Target: S-protein homolog from Malvoideae (the sequence may be one domain of it): MLVGNHKFIGFTFLITFRLLSFSIRSSAFLDSIFPTVTVTLINEASHSVYLKCGFDEGGEYKGLQKMEPGDSITWSFVELIFPLRWCYVHIDEETYGAFWAFTVFLQCHDCKWIIRDDGAYHFNHFYDVWKKTRLFFQY

Starting binder, an antibody Fv with each chain numbered sequentially: VH: DVQLQESGPSLVKPSQTLSLTCSVTGDSKTDSVWSWIRKFPGNRLEYMGYVGSYGYYIYNPSLKSRISITRDTSKNQYYLDLNSVTTEDTATYYCANYALTYWGQGTLVTVSA VL: DIVLTQSPATLSVTPGNSVSLSCRASQSVGDDLHWYQQKSHESPRLLIKFANILESGIPSRFSGSGSGTDFTLSINSVETEDFGMYFCQQEYPILTTFGGGTKLEIK

Every structure and every binding outcome below is computed from predicted interfaces; none has been measured.

## Trial 1: heavy-chain Tyr56→Phe and Tyr98→Lys

Carrying heavy-chain Tyr56→Phe and Tyr98→Lys, the complex with the target is predicted to be more stable than the starting design, and the pair becomes the reference. Position 56 lies in the second heavy-chain binding loop, CDR-H2. Its tyrosine packs against target Asn5, Glu79, Phe82 and Val104 and hydrogen-bonds to Glu79. Phenylalanine gives up that bond but rests on Val3, Phe82, Val104, Phe105 and Gln107, a largely greasy surface that probably suits a nonpolar ring. In CDR-H3, Lys98 stays against target Phe126, as Tyr98 does. The two mutations are not separated here.

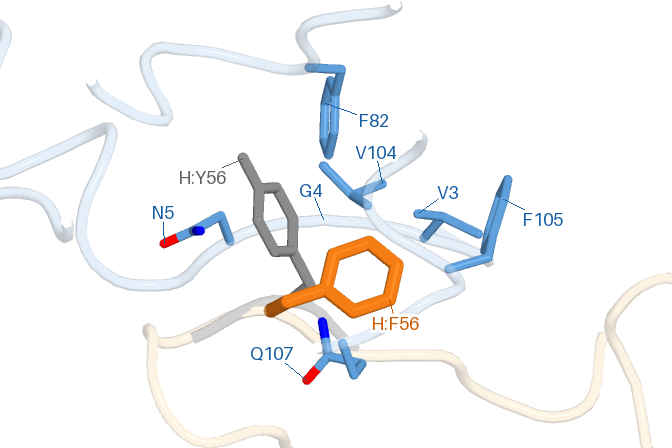
Heavy-chain Tyr56→Phe near target Val3, Phe82, Val104 and Phe105, with the old side chain gray, the new one orange and the target blue. The close-ups each come from a single predicted structure, whose polar contacts are dashed; the discussion ignores those that don't recur across predictions.

## Trial 2: heavy-chain Tyr54→Asp and Phe56→Thr

Engagement of the target by the heavy-chain Tyr54→Asp, Phe56→Thr variant is predicted to persist about unchanged, so the reference stays. Both positions are in CDR-H2. Tyr54 packs on target Pro35 and His109; Asp54 instead hydrogen-bonds to Gln107, and its backbone bonds to Asn5, but its negative charge sits close to Glu79, which is also negative. Thr56 trades the packing of Phe56 for a hydrogen bond to Asn5. The new polar contacts may roughly offset what is lost.

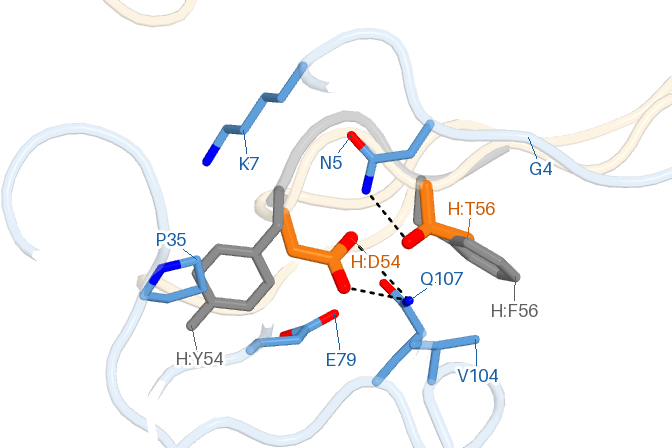
Heavy-chain Tyr54→Asp and Phe56→Thr near target Asn5, Pro35, Glu79 and Gln107.

## Trial 3: heavy-chain Gly55→Ile and Ala99→Trp, light-chain Phe50→Leu

Heavy-chain Gly55→Ile and Ala99→Trp with light-chain Phe50→Leu, when compared with the reference, are predicted to produce much looser binding, and none is kept. In the reference, the backbone of Gly55 pairs with that of target His6, small Ala99 nestles against Phe126 and Tyr127, and light-chain Phe50 covers Tyr127, Val129 and Lys131. The variant's binding pose is too uncertain to read, so the contacts cannot say which mutation does the harm.

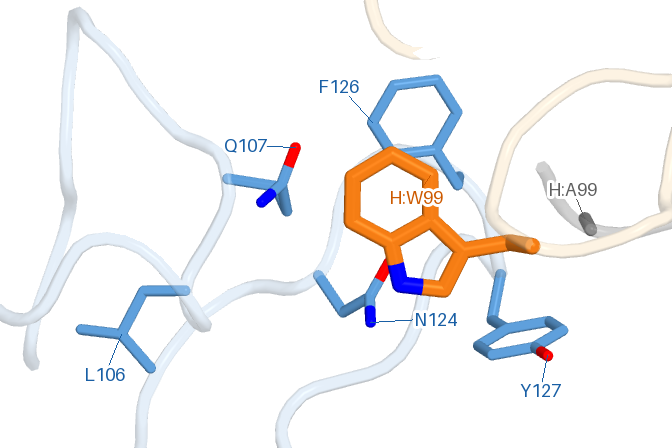
Heavy-chain Ala99→Trp near target Gln107, Asn124, Phe126 and Tyr127.

## Trial 4: heavy-chain Asp31→Pro, Gly55→Tyr and Tyr59→Phe

Carrying heavy-chain Asp31→Pro, Gly55→Tyr and Tyr59→Phe, the binder is predicted to form an interaction with the target that is far weaker than that of the reference, which stands. Asp31, in CDR-H1, only grazes target His109 and His125. Gly55 and Tyr59, in CDR-H2, each make a backbone hydrogen bond, to His6 and Leu2 respectively. Again the model gives no dependable pose, so the cause stays open among the three.

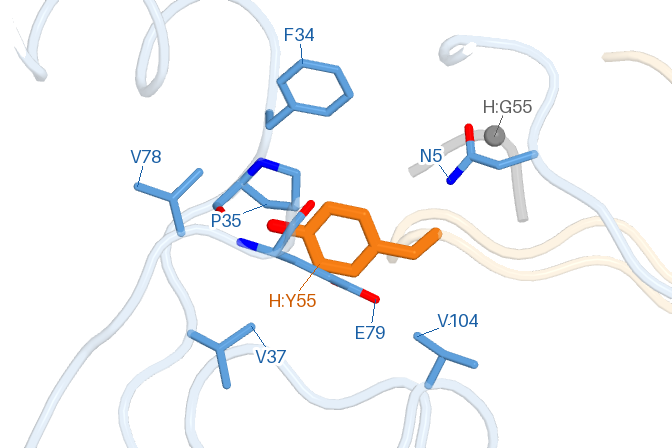
Heavy-chain Gly55→Tyr laid onto the earlier design's pose, near target Asn5, Pro35, Val37 and Glu79.

## Trial 5: heavy-chain Ser53→Tyr and Gly55→Asp

Carrying heavy-chain Ser53→Tyr and Gly55→Asp, the complex is predicted to be more stable than the reference, and both mutations are carried forward. Ser53 hardly reaches the target, whereas Tyr53 packs on Gln107, Cys108, His109 and His125, and its backbone bonds to Gln107. Asp55 keeps the backbone bond to His6 and adds side-chain contact with His6 and Lys7, where a negative charge plausibly suits the lysine. Neighboring Tyr54 also gains contact with target Val37, Glu79 and Phe102.

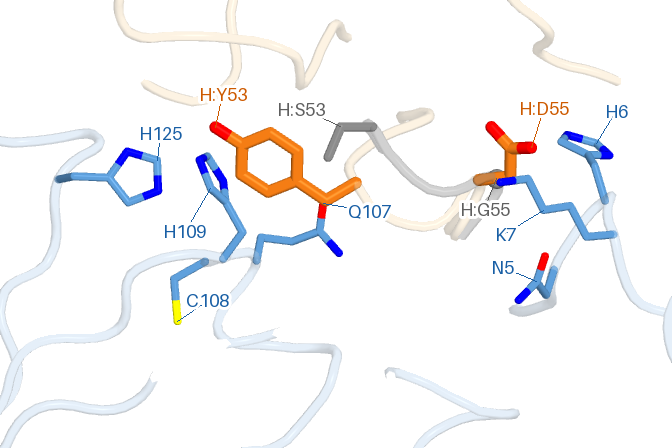
Heavy-chain Ser53→Tyr and Gly55→Asp near target His6, Lys7, Gln107 and His109.

## Trial 6: heavy-chain Gly52→Tyr and Tyr59→Trp

Engagement of the target by the heavy-chain Gly52→Tyr, Tyr59→Trp variant is predicted to wane, and the reference is unchanged. Tyr52 gains packing on target Gln107, but Trp59 loses the backbone bond and packing that Tyr59 has with Leu2. The whole pose shifts: Asp31 picks up contacts with His109 and His125, while Tyr53 lets go of Gln107. Added bulk in CDR-H2 may force this rearrangement, though the pair cannot be split.

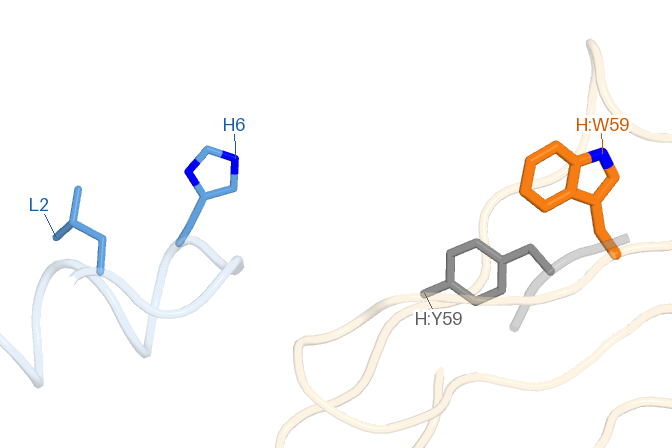
Heavy-chain Tyr59→Trp near target Leu2 and His6.

## Trial 7: heavy-chain Phe56→Tyr and Lys98→Tyr

Heavy-chain Phe56→Tyr and Lys98→Tyr, when compared with the reference, are predicted to produce looser binding, so Phe56 and Lys98 remain. This restores the starting residues at both positions. Tyr56 still packs on target Phe82, Val104 and Phe105 but loses Val3; Tyr98 still touches Phe126. The added hydroxyl at 56 may sit less comfortably on this greasy surface. The result agrees with the first trial, but again only for the pair.

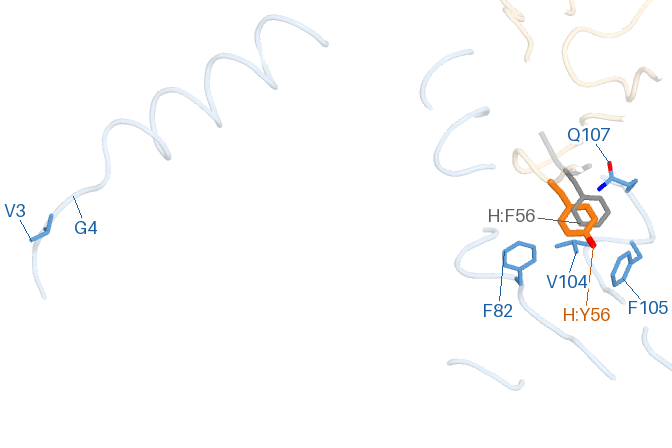
Heavy-chain Phe56→Tyr near target Val3, Phe82, Val104 and Phe105.

## Trial 8: heavy-chain Asp55→Gly and Lys98→Tyr

Carrying heavy-chain Asp55→Gly and Lys98→Tyr, the binder is predicted to form an interaction with the target that is far weaker than that of the reference, which is retained. Gly55 keeps the backbone bond to target His6 but has no side chain to meet His6 and Lys7. Losing the negative charge near Lys7 may contribute. Tyr98 still packs on Phe126, and its share of the loss is unresolved.

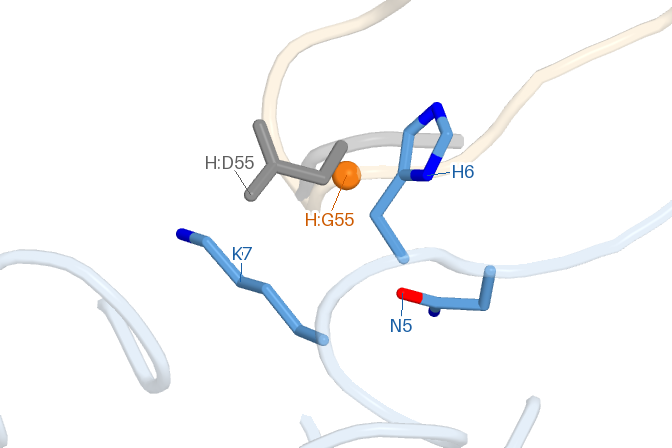
Heavy-chain Asp55→Gly near target Asn5, His6 and Lys7.

## Trial 9: heavy-chain Thr30→Ser and Asp55→Glu

Carrying heavy-chain Thr30→Ser and Asp55→Glu, the complex is predicted to be about as stable as the reference, which stays in place. Glu55 reproduces every contact of Asp55: the backbone bond to target His6 and packing on His6 and Lys7. Keeping the negative charge probably explains the tolerance. In CDR-H1, Thr30 barely meets His125, and Ser30 makes no lasting contact.

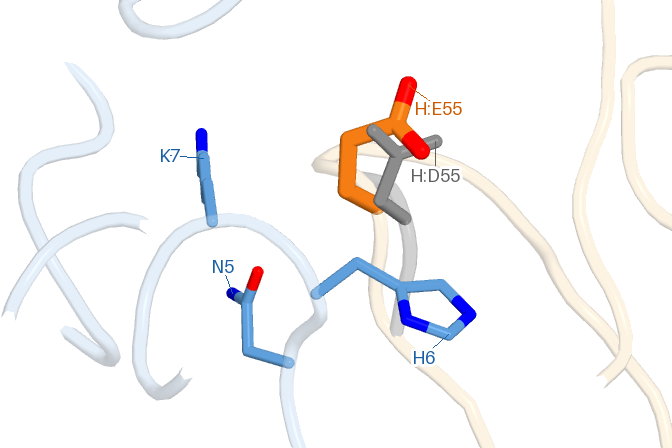
Heavy-chain Asp55→Glu near target Asn5, His6 and Lys7.

## Trial 10: heavy-chain Tyr53→Ile and Thr101→Ile, light-chain Ile53→Met

Engagement of the target by the variant with heavy-chain Tyr53→Ile and Thr101→Ile and light-chain Ile53→Met is predicted to intensify, and all three mutations join the reference. Heavy-chain Ile53 keeps the backbone bond to target Gln107 and packing on Gln107, Cys108 and His109, giving up only His125. Ile101 comes just within reach of Phe126. Light-chain Met53, in CDR-L2, packs on Val129, which Ile53 merely brushes; its longer nonpolar chain may help. No single mutation can be credited.

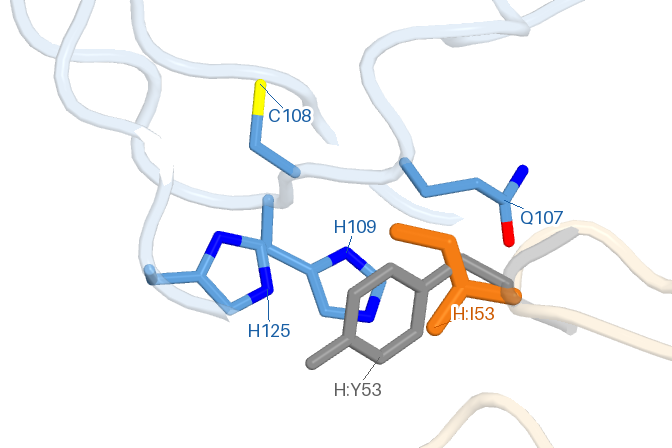
Heavy-chain Tyr53→Ile near target Gln107, Cys108, His109 and His125.

## Trial 11: heavy-chain Ile53→Thr, Tyr54→Arg and Tyr57→Trp

Heavy-chain Ile53→Thr, Tyr54→Arg and Tyr57→Trp, when compared with the reference, are predicted to produce much looser binding, and none is adopted. Arg54 forms a salt bridge with target Glu79 but loses Tyr54's packing on Val37, Phe102 and Cys108. Thr53 keeps its backbone bond to Gln107 yet packs only on His109. Trp57 holds its neighbors and adds Leu2. One new charge pair probably does not repay the lost nonpolar contact.

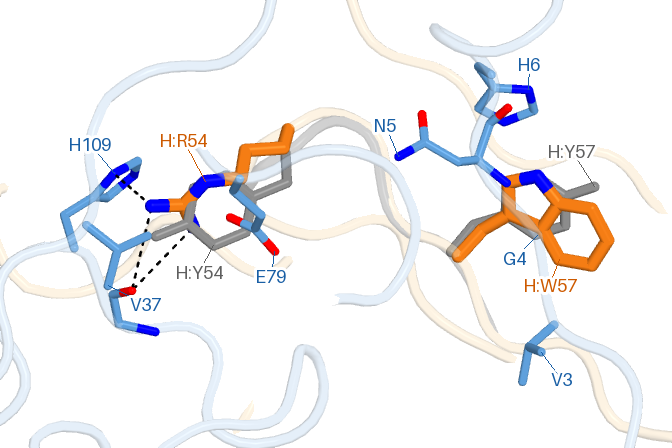
Heavy-chain Tyr54→Arg and Tyr57→Trp near target Val3, Asn5, Glu79 and His109.

## Trial 12: light-chain His34→Met and Phe50→Glu

Carrying light-chain His34→Met and Phe50→Glu, the binder is predicted to form an interaction with the target that is weaker than that of the reference, which is kept. Met34 still packs on target Tyr127 but cannot replace His34's hydrogen bond. Glu50 gains a salt bridge with Lys131 while losing Phe50's cover of Tyr127 and Val129, and light-chain Asp31 loses its own salt bridge with Lys131. The charge gain may therefore be largely a swap.

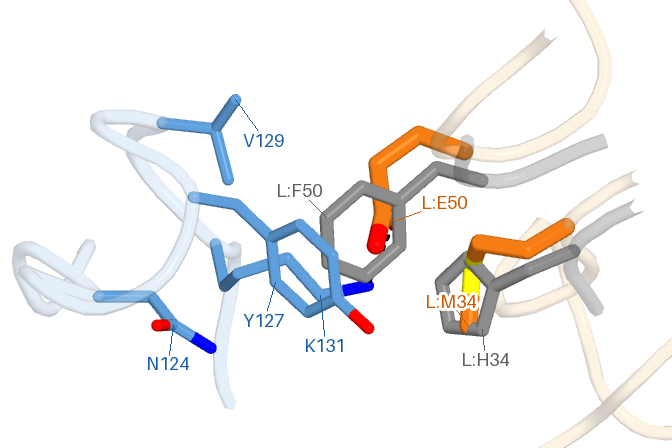
Light-chain His34→Met and Phe50→Glu near target Tyr127, Val129 and Lys131.

## Trial 13: heavy-chain Tyr54→Ser and Tyr59→Ala

Carrying heavy-chain Tyr54→Ser and Tyr59→Ala, the complex is predicted to be less stable than the reference, which holds. Ser54 hydrogen-bonds to target Glu79 and His109 but loses the broad packing of Tyr54 on Pro35, Val37, Phe102 and Cys108. Ala59 retains both the backbone bond and the packing with Leu2. The small serine probably leaves much of the surface uncovered, though a contribution from position 59 is not excluded.

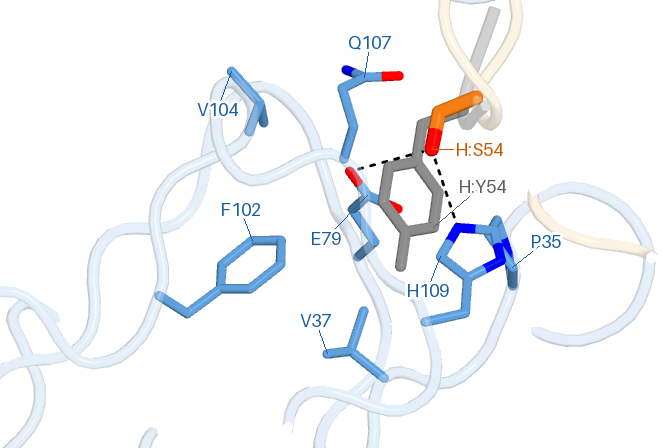
Heavy-chain Tyr54→Ser near target Pro35, Val37, Glu79 and Phe102.

## Trial 14: heavy-chain Tyr54→Val and Ala99→Trp

Engagement of the target by the heavy-chain Tyr54→Val, Ala99→Trp variant is predicted to wane sharply, leaving the reference as it was. Tyr54 has the widest set of contacts in CDR-H2, and Ala99 lies against target Phe126 and Tyr127. The model does not settle on a trustworthy pose, so the contacts cannot apportion the loss between a shorter side chain at 54 and a much larger one at 99.

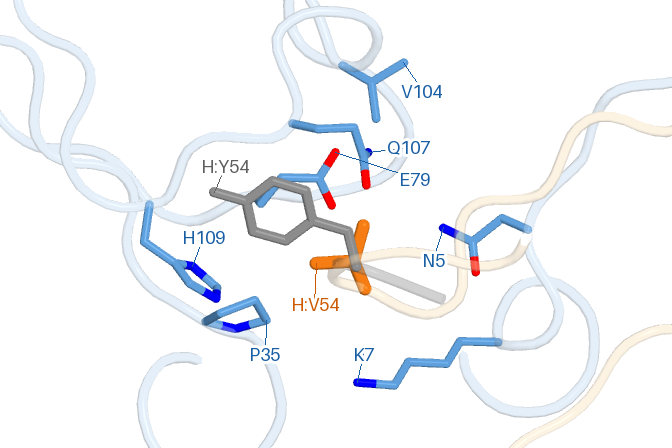
Heavy-chain Tyr54→Val laid onto the earlier design's pose, near target Pro35, Glu79, Val104 and His109.

## Trial 15: heavy-chain Thr30→Ile, Tyr50→His and Ile53→Val

Heavy-chain Thr30→Ile, Tyr50→His and Ile53→Val, when compared with the reference, are predicted to produce much looser binding, and all three are dropped. Val53 still packs on target Gln107 and His109 but loses Cys108 and the backbone bond to Gln107. His50 gains a hydrogen bond to Gln107, and Ile30 just touches His125. Tyr54 and light-chain Glu91 also lose hydrogen bonds, to His109 and Tyr127. These modest changes do not clearly explain so large a drop.

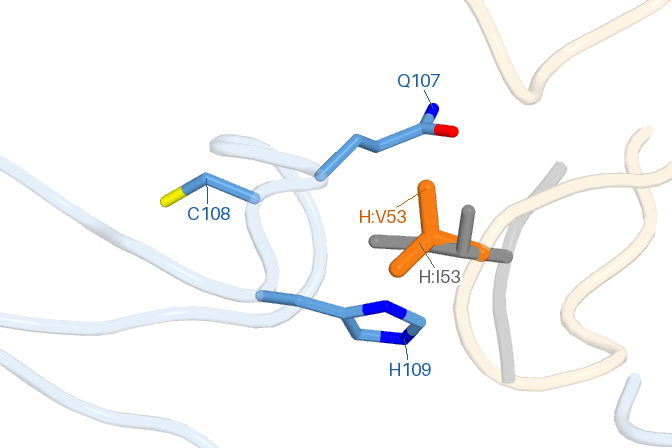
Heavy-chain Ile53→Val near target Gln107, Cys108 and His109.

## Trial 16: heavy-chain Thr30→Lys, light-chain Gly30→Glu and Asp32→Asn

Carrying heavy-chain Thr30→Lys with light-chain Gly30→Glu and Asp32→Asn, the binder is predicted to form an interaction with the target that is stronger than that of the reference, and it replaces it. Lys30 only skims target His109. Light-chain Glu30 comes near Arg134, whose opposite charge may be favorable, while Asn32 gives up a salt bridge with Lys131. Tyr54 gains Val104 but loses its bond to His109. The contacts do not fully account for the gain.

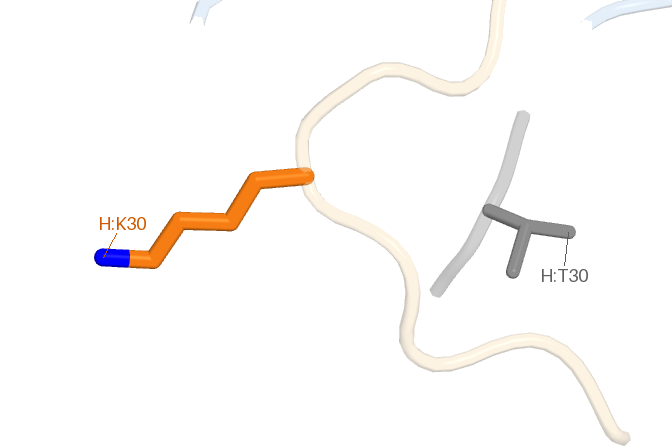
Heavy-chain Thr30→Lys, with the old binder laid onto the new pose and no target residue close enough to be drawn.

## The final design

The last variant is the best overall, with binding predicted to be far stronger than the start's, on a moderately confident interface: VH: DVQLQESGPSLVKPSQTLSLTCSVTGDSKKDSVWSWIRKFPGNRLEYMGYVGIYDFYIYNPSLKSRISITRDTSKNQYYLDLNSVTTEDTATYYCANKALIYWGQGTLVTVSA VL: DIVLTQSPATLSVTPGNSVSLSCRASQSVEDNLHWYQQKSHESPRLLIKFANMLESGIPSRFSGSGSGTDFTLSINSVETEDFGMYFCQQEYPILTTFGGGTKLEIK

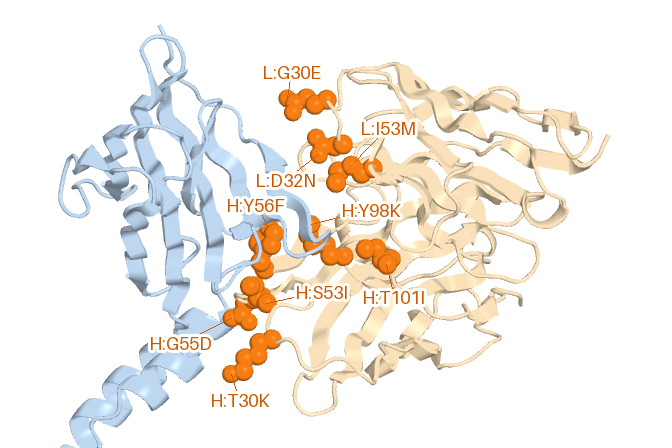
The whole final complex, target pale blue and binder pale orange, with the side chains that differ from the start as orange spheres.

## What this target wants from a binder

The predictions favor a nonpolar and aromatic CDR-H2. At heavy-chain 54, keep the broad tyrosine over target Pro35, Val37, Phe102 and Cys108: Arg, Ser and Val all accompany losses, although Asp came out level in an earlier background. At 56, phenylalanine looks better than tyrosine, always tested alongside position 98; threonine, paired with Asp54, was level. At 53, isoleucine is favored, and even valine appears in a losing combination.

At 55, choose Asp or Glu near Lys7, and avoid Gly, Ile and Tyr. Some doubt remains, since each was tested in company and Asp55 has no steady contact in the final model. Keep Ala99 small; tryptophan appears in two large losses. On the light chain, His34 and Phe50 suit Tyr127 and its surroundings, while Asp31 answers Lys131. Avoid trading nonpolar cover for a lone charge, and test the grouped mutations singly.